Designing a minibinder against the monensin polyketide synthase acyl carrier protein

The target is the acyl carrier protein of monensin polyketide synthase.

Target sequence: MSDRPFTLADLQRILVEAAGADESAGPDDILDTTFALLGYESLALLETGGCIEREIGISLDDDTLTDALTPRELIDHVNERLAAARVA

Starting binder sequence: SPIIRRGLEQVRGFLRWLLNEAIRDGIKPRIISFIQFLLNNDFTLEELKEHLEEELEELAGDDSLTEMDKRYARYFEVVVEFIEKTEAAA

Backbone model:
């Protein structure tokens, strides 16, 4: 079942769960704005990483999520791990 | 202060998530009970930091921790750092 790529919509849903009931309206270039500039704090990022690992079934490195990343970089990283897991 | 109130909400939300993860991971019962203790009390940020620092000291002296248990000590360290930054900004 899970052959679908991880998307920005998936990430936004998980971020709402981790950071509280925020919402969907954000900068036009959310994908390329760092988590720090989007206002996400360390705890929300740790929770987001854990939720991704559980829901998607991949392992992220212990310090993969930093506030210096952008959502695009995270999404690409998750999809790279998904693709690698499927080939194995 | 609004900064302190928001920070407290953020810490408690994280701890609620962390408790669920700790139960799923089956880590040392003492760590699970500690997280529940924090959530069952209306501690201020300063009180939360004090308890977290005490628990970190106890964990540092515990030679029986698994690698998964140690991940939770690292989570507690991040919470302490978050509290320190929040109080400094207030």
């Amino acid at each position: 079942m899970s052959d679908r790529p991880f998307t920005l919509a998936d990430l936004q849903r998980i971020l709402v769960e981790a950071a509280g009931a925020d919402e969907s309206a954000g900068p036009d270039d959310i994908l390329d704005t760092t988590f720090a500039l989007l206002g996400y704090e360390s705890l929300a990022l740790l929770e987001t990483g854990g939720c991704i690992e559980r829901e998607i079934g991949i392992s992220l490195d212990d310090d993969t999520l930093t506030d210096a990343l952008t959502p695009r970089e995270l999404i690409d990283h998750v999809n790279e791990r998904l693709a690698a897991a499927r080939v194995a | 202060s609004p900064i302190i109130r928001r920070g407290l909400e953020q810490v408690r939300g994280f701890l609620r998530w962390l408790l669920n993860e700790a139960i799923r991971d089956g880590i040392k019962p003492r760590i699970i009970s500690f997280i529940q203790f924090l959530l069952n009390n209306d501690f201020t940020l300063e009180e939360l930091k004090e308890h977290l620092e005490e628990e970190l000291e106890e964990l540092a002296g515990d030679d029986s921790l698994t690698e998964m248990d140690k991940r939770y000590a690292r989570y507690f360290e991040v919470v302490v750092e978050f509290i320190e930054k929040t109080e400094a900004a207030a």

All structures and effects on binding described here come from computed models of the complex, and none has been measured.

The first candidate puts W17K and V79Y into the starting design, which is the reference until a better design replaces it. W17, on binder helix 1, lies against target E47 and G50, while V79, on helix 4, only grazes target L43. The result is a large predicted loss, and the model finds no reliable placement for the binder. Lysine is probably a poor substitute for a broad ring over the exposed backbone of a glycine, though the two mutations are not separated here.

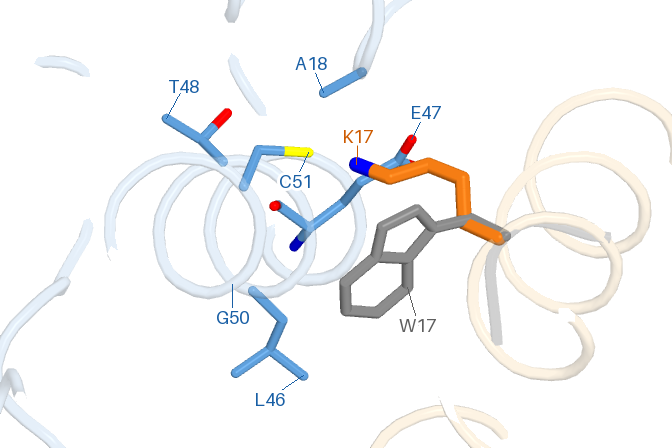
W17K overlaid on the reference pose near target E47, G50 and C51, with the old side chain in gray, the new one in orange and target residues in blue. In every panel, a dashed line is a polar contact in that particular model; the description keeps to bonds found in a majority of the models.

The next candidate combines R6E and V78Y. R6, on helix 1, has no consistent partner in the reference, and V78, on helix 4, rests on target L46. Computed binding is essentially unchanged, and neither mutation is kept. Y78 still meets L46 and also reaches target D62, so there appears to be room for a larger side chain, with no evident reward.

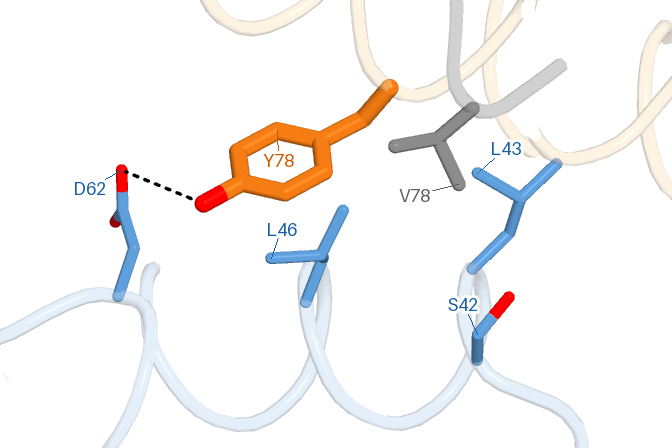
V78Y with target S42, L43, L46 and D62.

F14H and F82R together replace two binder phenylalanines. F14, on helix 1, covers target L43 and L46, and F82, on helix 4, leans on target E41 and L43. This candidate comes out far behind in the prediction and has no dependable bound arrangement. Polar side chains plausibly make poor partners for the two leucines, but either mutation could be responsible.

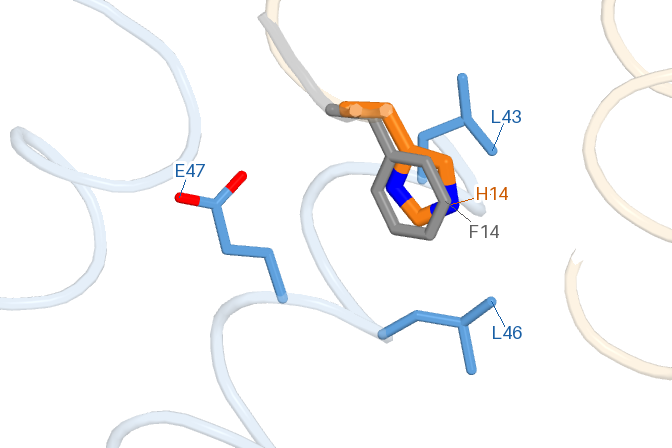
F14H overlaid on the reference pose beside target L43, L46 and E47.

W17H alone puts a smaller ring in place of the tryptophan that lies over target E47 and G50. Computed binding goes down sharply, and the binder's position becomes uncertain. With just one mutation, the effect belongs to position 17. Aromatic character seems insufficient there, since histidine is more polar than tryptophan and covers much less surface.

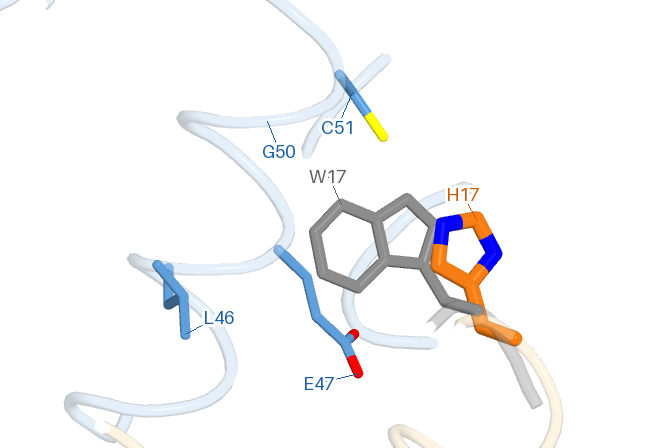
W17H with target L46, E47, G50 and C51.

V78A shortens the helix 4 valine that rests on target L46. The mutation is computed to be favorable, and this candidate becomes the reference. A78 only brushes target L43 and L46, so added contact does not explain the gain. One possibility is that alanine suits the helix better than a beta-branched valine. Simple crowding is a less convincing explanation, because tyrosine is also tolerated here.

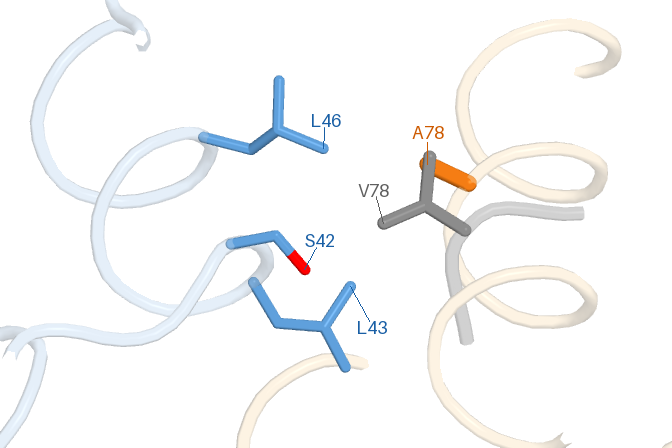
V78A with target S42, L43 and L46.

On this background, Q10Y replaces a helix 1 glutamine that hydrogen bonds to target E41. The candidate is less likely to bind, by the model, and is set aside. Y10 lies against target E41, L43 and A44 but lacks the hydrogen bond. The wider contact may fail to repay covering a carboxylate while taking away its polar partner.

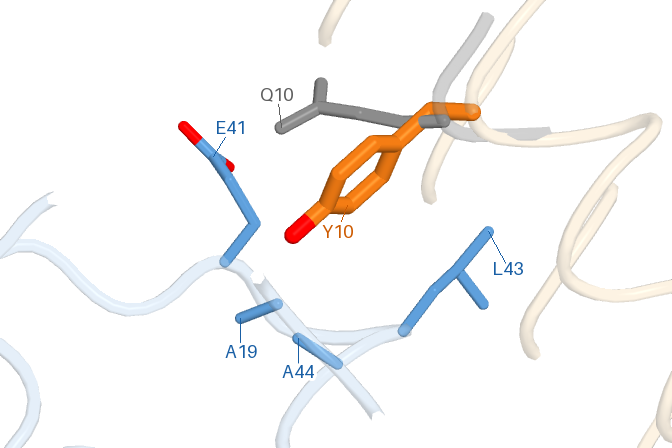
Q10Y with target A19, E41, L43 and A44.

E21D and Y75W each stay within a chemical family. E21, on helix 1, forms a salt bridge with target R54, and Y75, on helix 4, sits against target L46. The pair gives a predicted loss. D21 retains the bridge and W75 still touches L46, but binder D25 loses its own bridge to R54. The shorter acid may draw the arginine away from D25, although the bulkier ring at 75 could also contribute.

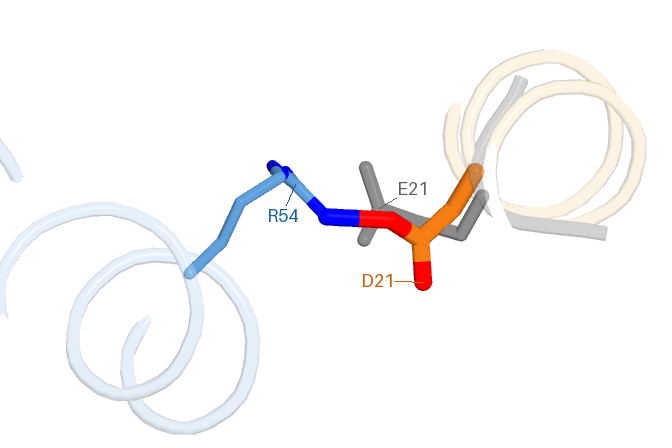
E21D with target R54.

Q10D and F82D place aspartates where binder Q10 hydrogen bonds to target E41 and binder F82 touches target E41 and L43. Computed binding goes down. D82 keeps contact with L43, but both new carboxylates lie close to E41. Repulsion between like charges is the likely cause, with the share of each mutation unknown.

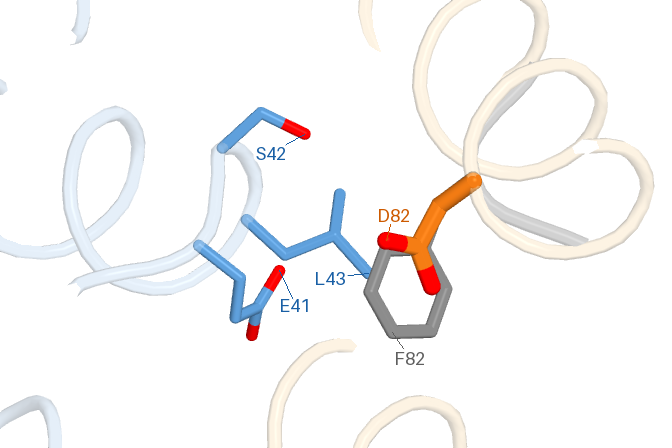
F82D with target E41, S42 and L43.

F14Y and F82Y each add a hydroxyl to a binder ring. In the reference, F14 contacts target L43, L46 and E47, and F82 contacts target E41 and L43. The combination is computed to be strongly unfavorable. Y14 keeps the same neighbors, and Y82 stays on L43 while hydrogen bonding to E41. Binder R6 gains a salt bridge to E41, and binder R71 loses one to target D62. These shifts do not clearly explain so large a loss, though a hydroxyl at 14 may be costly to bury beside leucines.

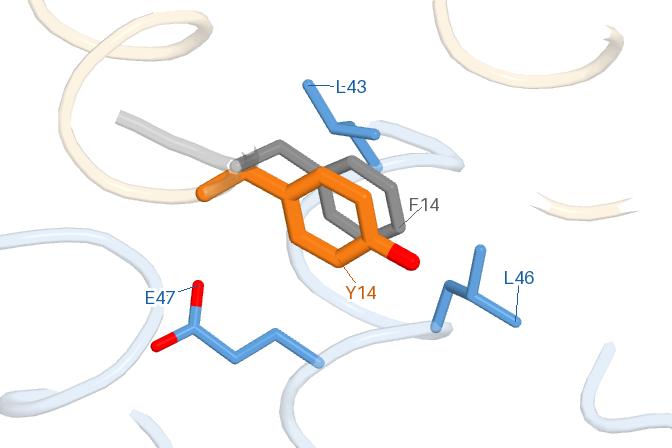
F14Y with target L43, L46 and E47.

W17H is now tried in the reference carrying A78, where the tryptophan still covers target E47 and G50. The predicted loss is again large, and the model cannot settle on a bound complex. The change on helix 4 evidently does not relieve the dependence on the larger ring in helix 1.

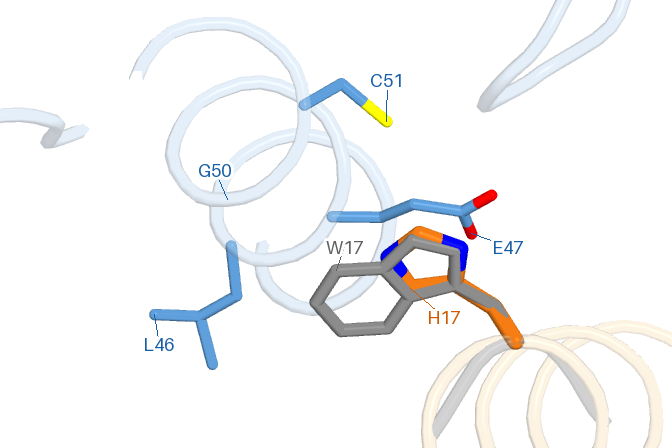
W17H overlaid on the reference pose near target L46, E47, G50 and C51.

Y75R and F82Y both alter helix 4, where Y75 touches target L46 and F82 touches target E41 and L43. The candidate comes out ahead in the prediction, and both mutations join A78 in the reference. R75 forms a salt bridge with target D62 as binder R74 gives one up, and binder R71 gains a hydrogen bond to the backbone of target L60. Y82 keeps the old ring's contacts and adds a hydrogen bond to E41. Both new residues offer partners to target acids, so either may help. Since F82Y is acceptable here, F14Y becomes the likelier cause of the loss with two tyrosines.

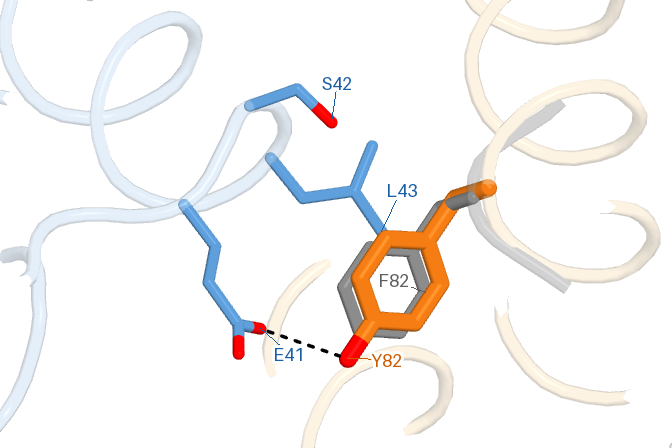
F82Y with target E41, S42 and L43.

E87L replaces a helix 4 glutamate that makes no lasting contact with the target. The prediction is about level, and the reference is retained. L87 also stays clear of the target, which probably explains the indifference. A salt bridge appears between binder R6 and target E23, without a net benefit.

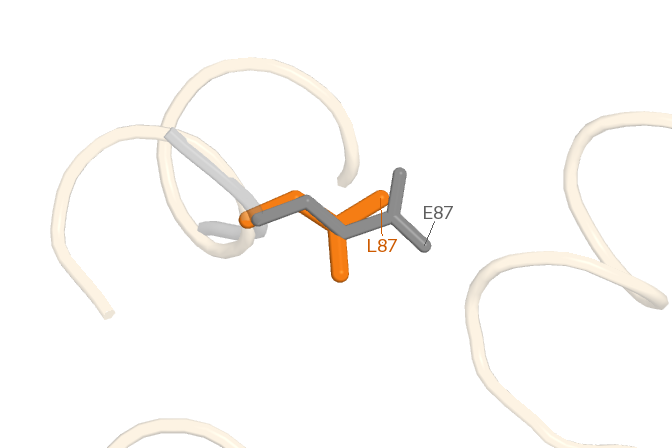
E87L, with no target residue near enough to be drawn.

W17L substitutes an aliphatic side chain for the binder tryptophan, which now spans target E47, G50 and C51. By the model, this candidate is far less likely to bind, and it cannot be placed on the target with confidence. Leucine thus fares like histidine and lysine. The site seems to call for the size and flatness of the indole ring as well as its hydrophobicity.

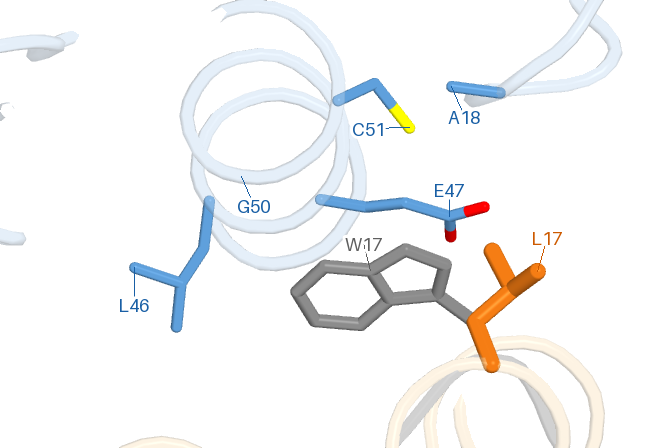
W17L overlaid on the reference pose near target E47, G50 and C51.

R6K and E21Y change two charged residues on helix 1. In the current reference, R6 forms a salt bridge with target E41, and E21 forms one with target R54. The pair is computed to be unfavorable. K6 scarcely reaches E41, and Y21 lies against R54 without pairing its charge. Binder F14 also loses contact with target E47, and binder W17 with target C51, suggesting that one or both bridges help seat the helix.

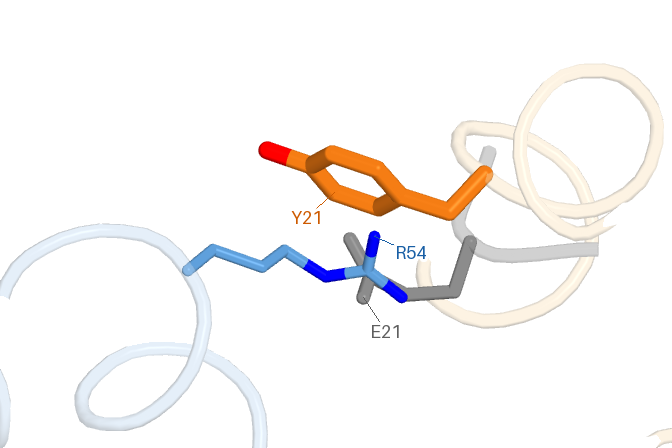
E21Y with target R54.

R71F replaces a helix 4 arginine that forms salt bridges with target E53 and D62, lies against D62 and hydrogen bonds to the backbone of target L60. Computed binding falls steeply. F71 makes only glancing contact with D62. A guanidinium group can serve several oxygen acceptors at once, whereas a phenyl ring has neither charge nor donors, which probably accounts for the loss.

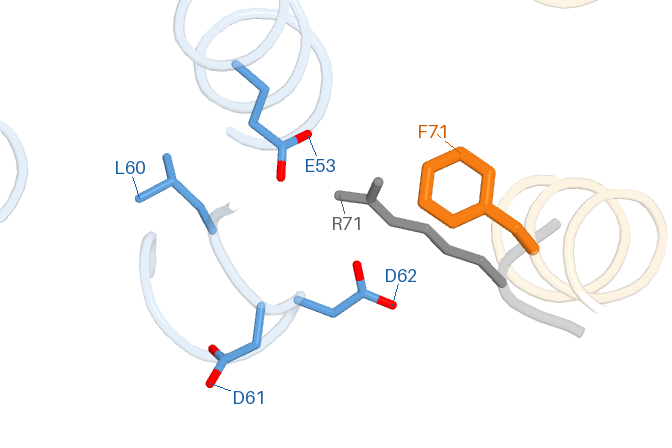
R71F with target E53, L60, D61 and D62.

R71V is next paired with Y82P. Binder R71 links target E53, L60 and D62, while binder Y82 rests on target E41 and L43 and hydrogen bonds to E41. A large predicted loss follows. V71 hardly touches D62, and P82 retains only the contact with L43. Losing the arginine's network could be enough to explain this, but proline also removes a hydrogen bond to the target and may distort helix 4.

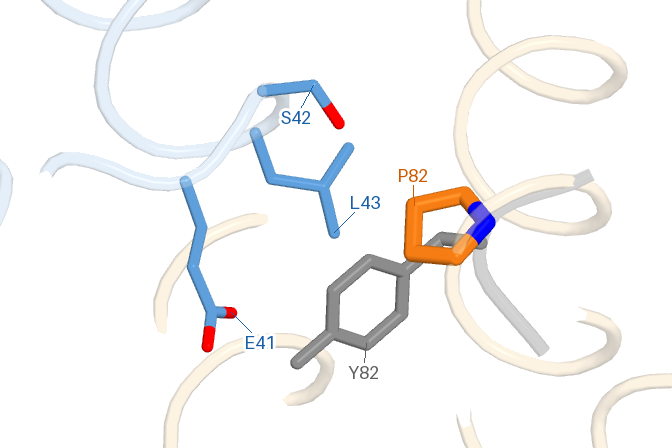
Y82P with target E41, S42 and L43.

R6K and R75A exchange two binder arginines, which form salt bridges with target E41 and D62, respectively. This candidate comes out behind in the prediction. K6 has no stable partner, and A75 only skims target L46. Binder R71 also loses its hydrogen bond to the target L60 backbone and its close fit against D62. R75 may therefore help position R71, although the cost cannot be divided between the two mutations.

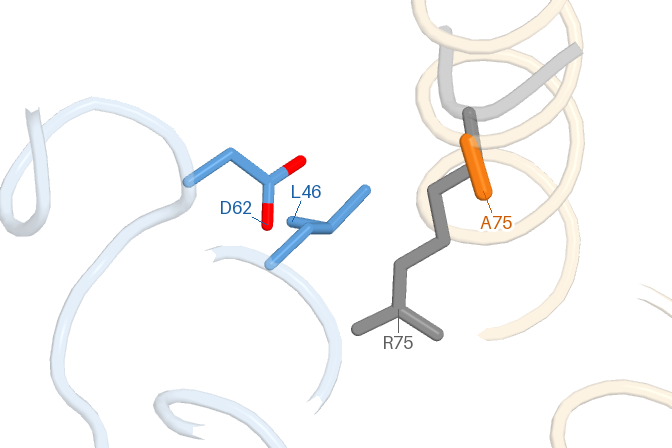
R75A with target L46 and D62.

R24E comes together with F76L. R24, on helix 1, lies against target R54, with their positive charges close, and F76, on helix 4, has no regular contact with the target. Computed binding goes up, and both mutations enter the reference. E24 still lies against R54, though without a salt bridge, and binder R75 gains contact with target L46. Relief of charge repulsion is a plausible reason, but an indirect effect of L76 is not excluded.

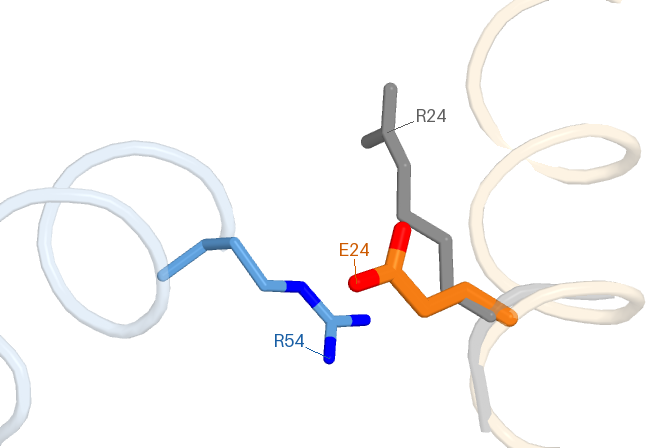
R24E with target R54.

This candidate is the best design overall. It carries R24E, Y75R, F76L, V78A and F82Y, has a confidently modelled interface, and comes out far ahead of the starting design in the prediction.

Final binder sequence: SPIIRRGLEQVRGFLRWLLNEAIEDGIKPRIISFIQFLLNNDFTLEELKEHLEEELEELAGDDSLTEMDKRYARRLEAVVEYIEKTEAAA

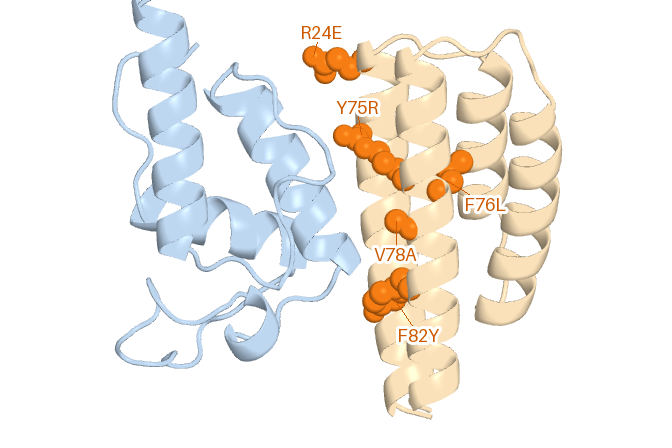
The whole final complex, with the target in pale blue, the binder in pale orange and the side chains that differ from the start as orange spheres.

Against this target, the predictions favor a binder with aromatic residues at the center of the interface and complementary charges around them. On helix 1, they prefer tryptophan at 17 over target E47, G50 and C51, and phenylalanine at 14 against target L43 and L46. On helix 4, they prefer arginine at 71 to engage target E53, D62 and the L60 backbone. Single mutations support the choices at 17 and 71, whereas the case for 14 rests on paired ones.

Around this center, the favored binder meets target R54 with acids at 21, 24 and 25, target D62 with another arginine at 75, and target E41 with arginine at 6 and a tyrosine at 82 that also covers target L43. These preferences are less certain, since they come from paired mutations or modelled contacts alone. At binder position 78, alanine is preferred to valine. The predictions argue against smaller side chains at binder position 17, polar groups at 14, nonpolar replacements at 71, tyrosine at 10, and like charges facing target E41 or R54.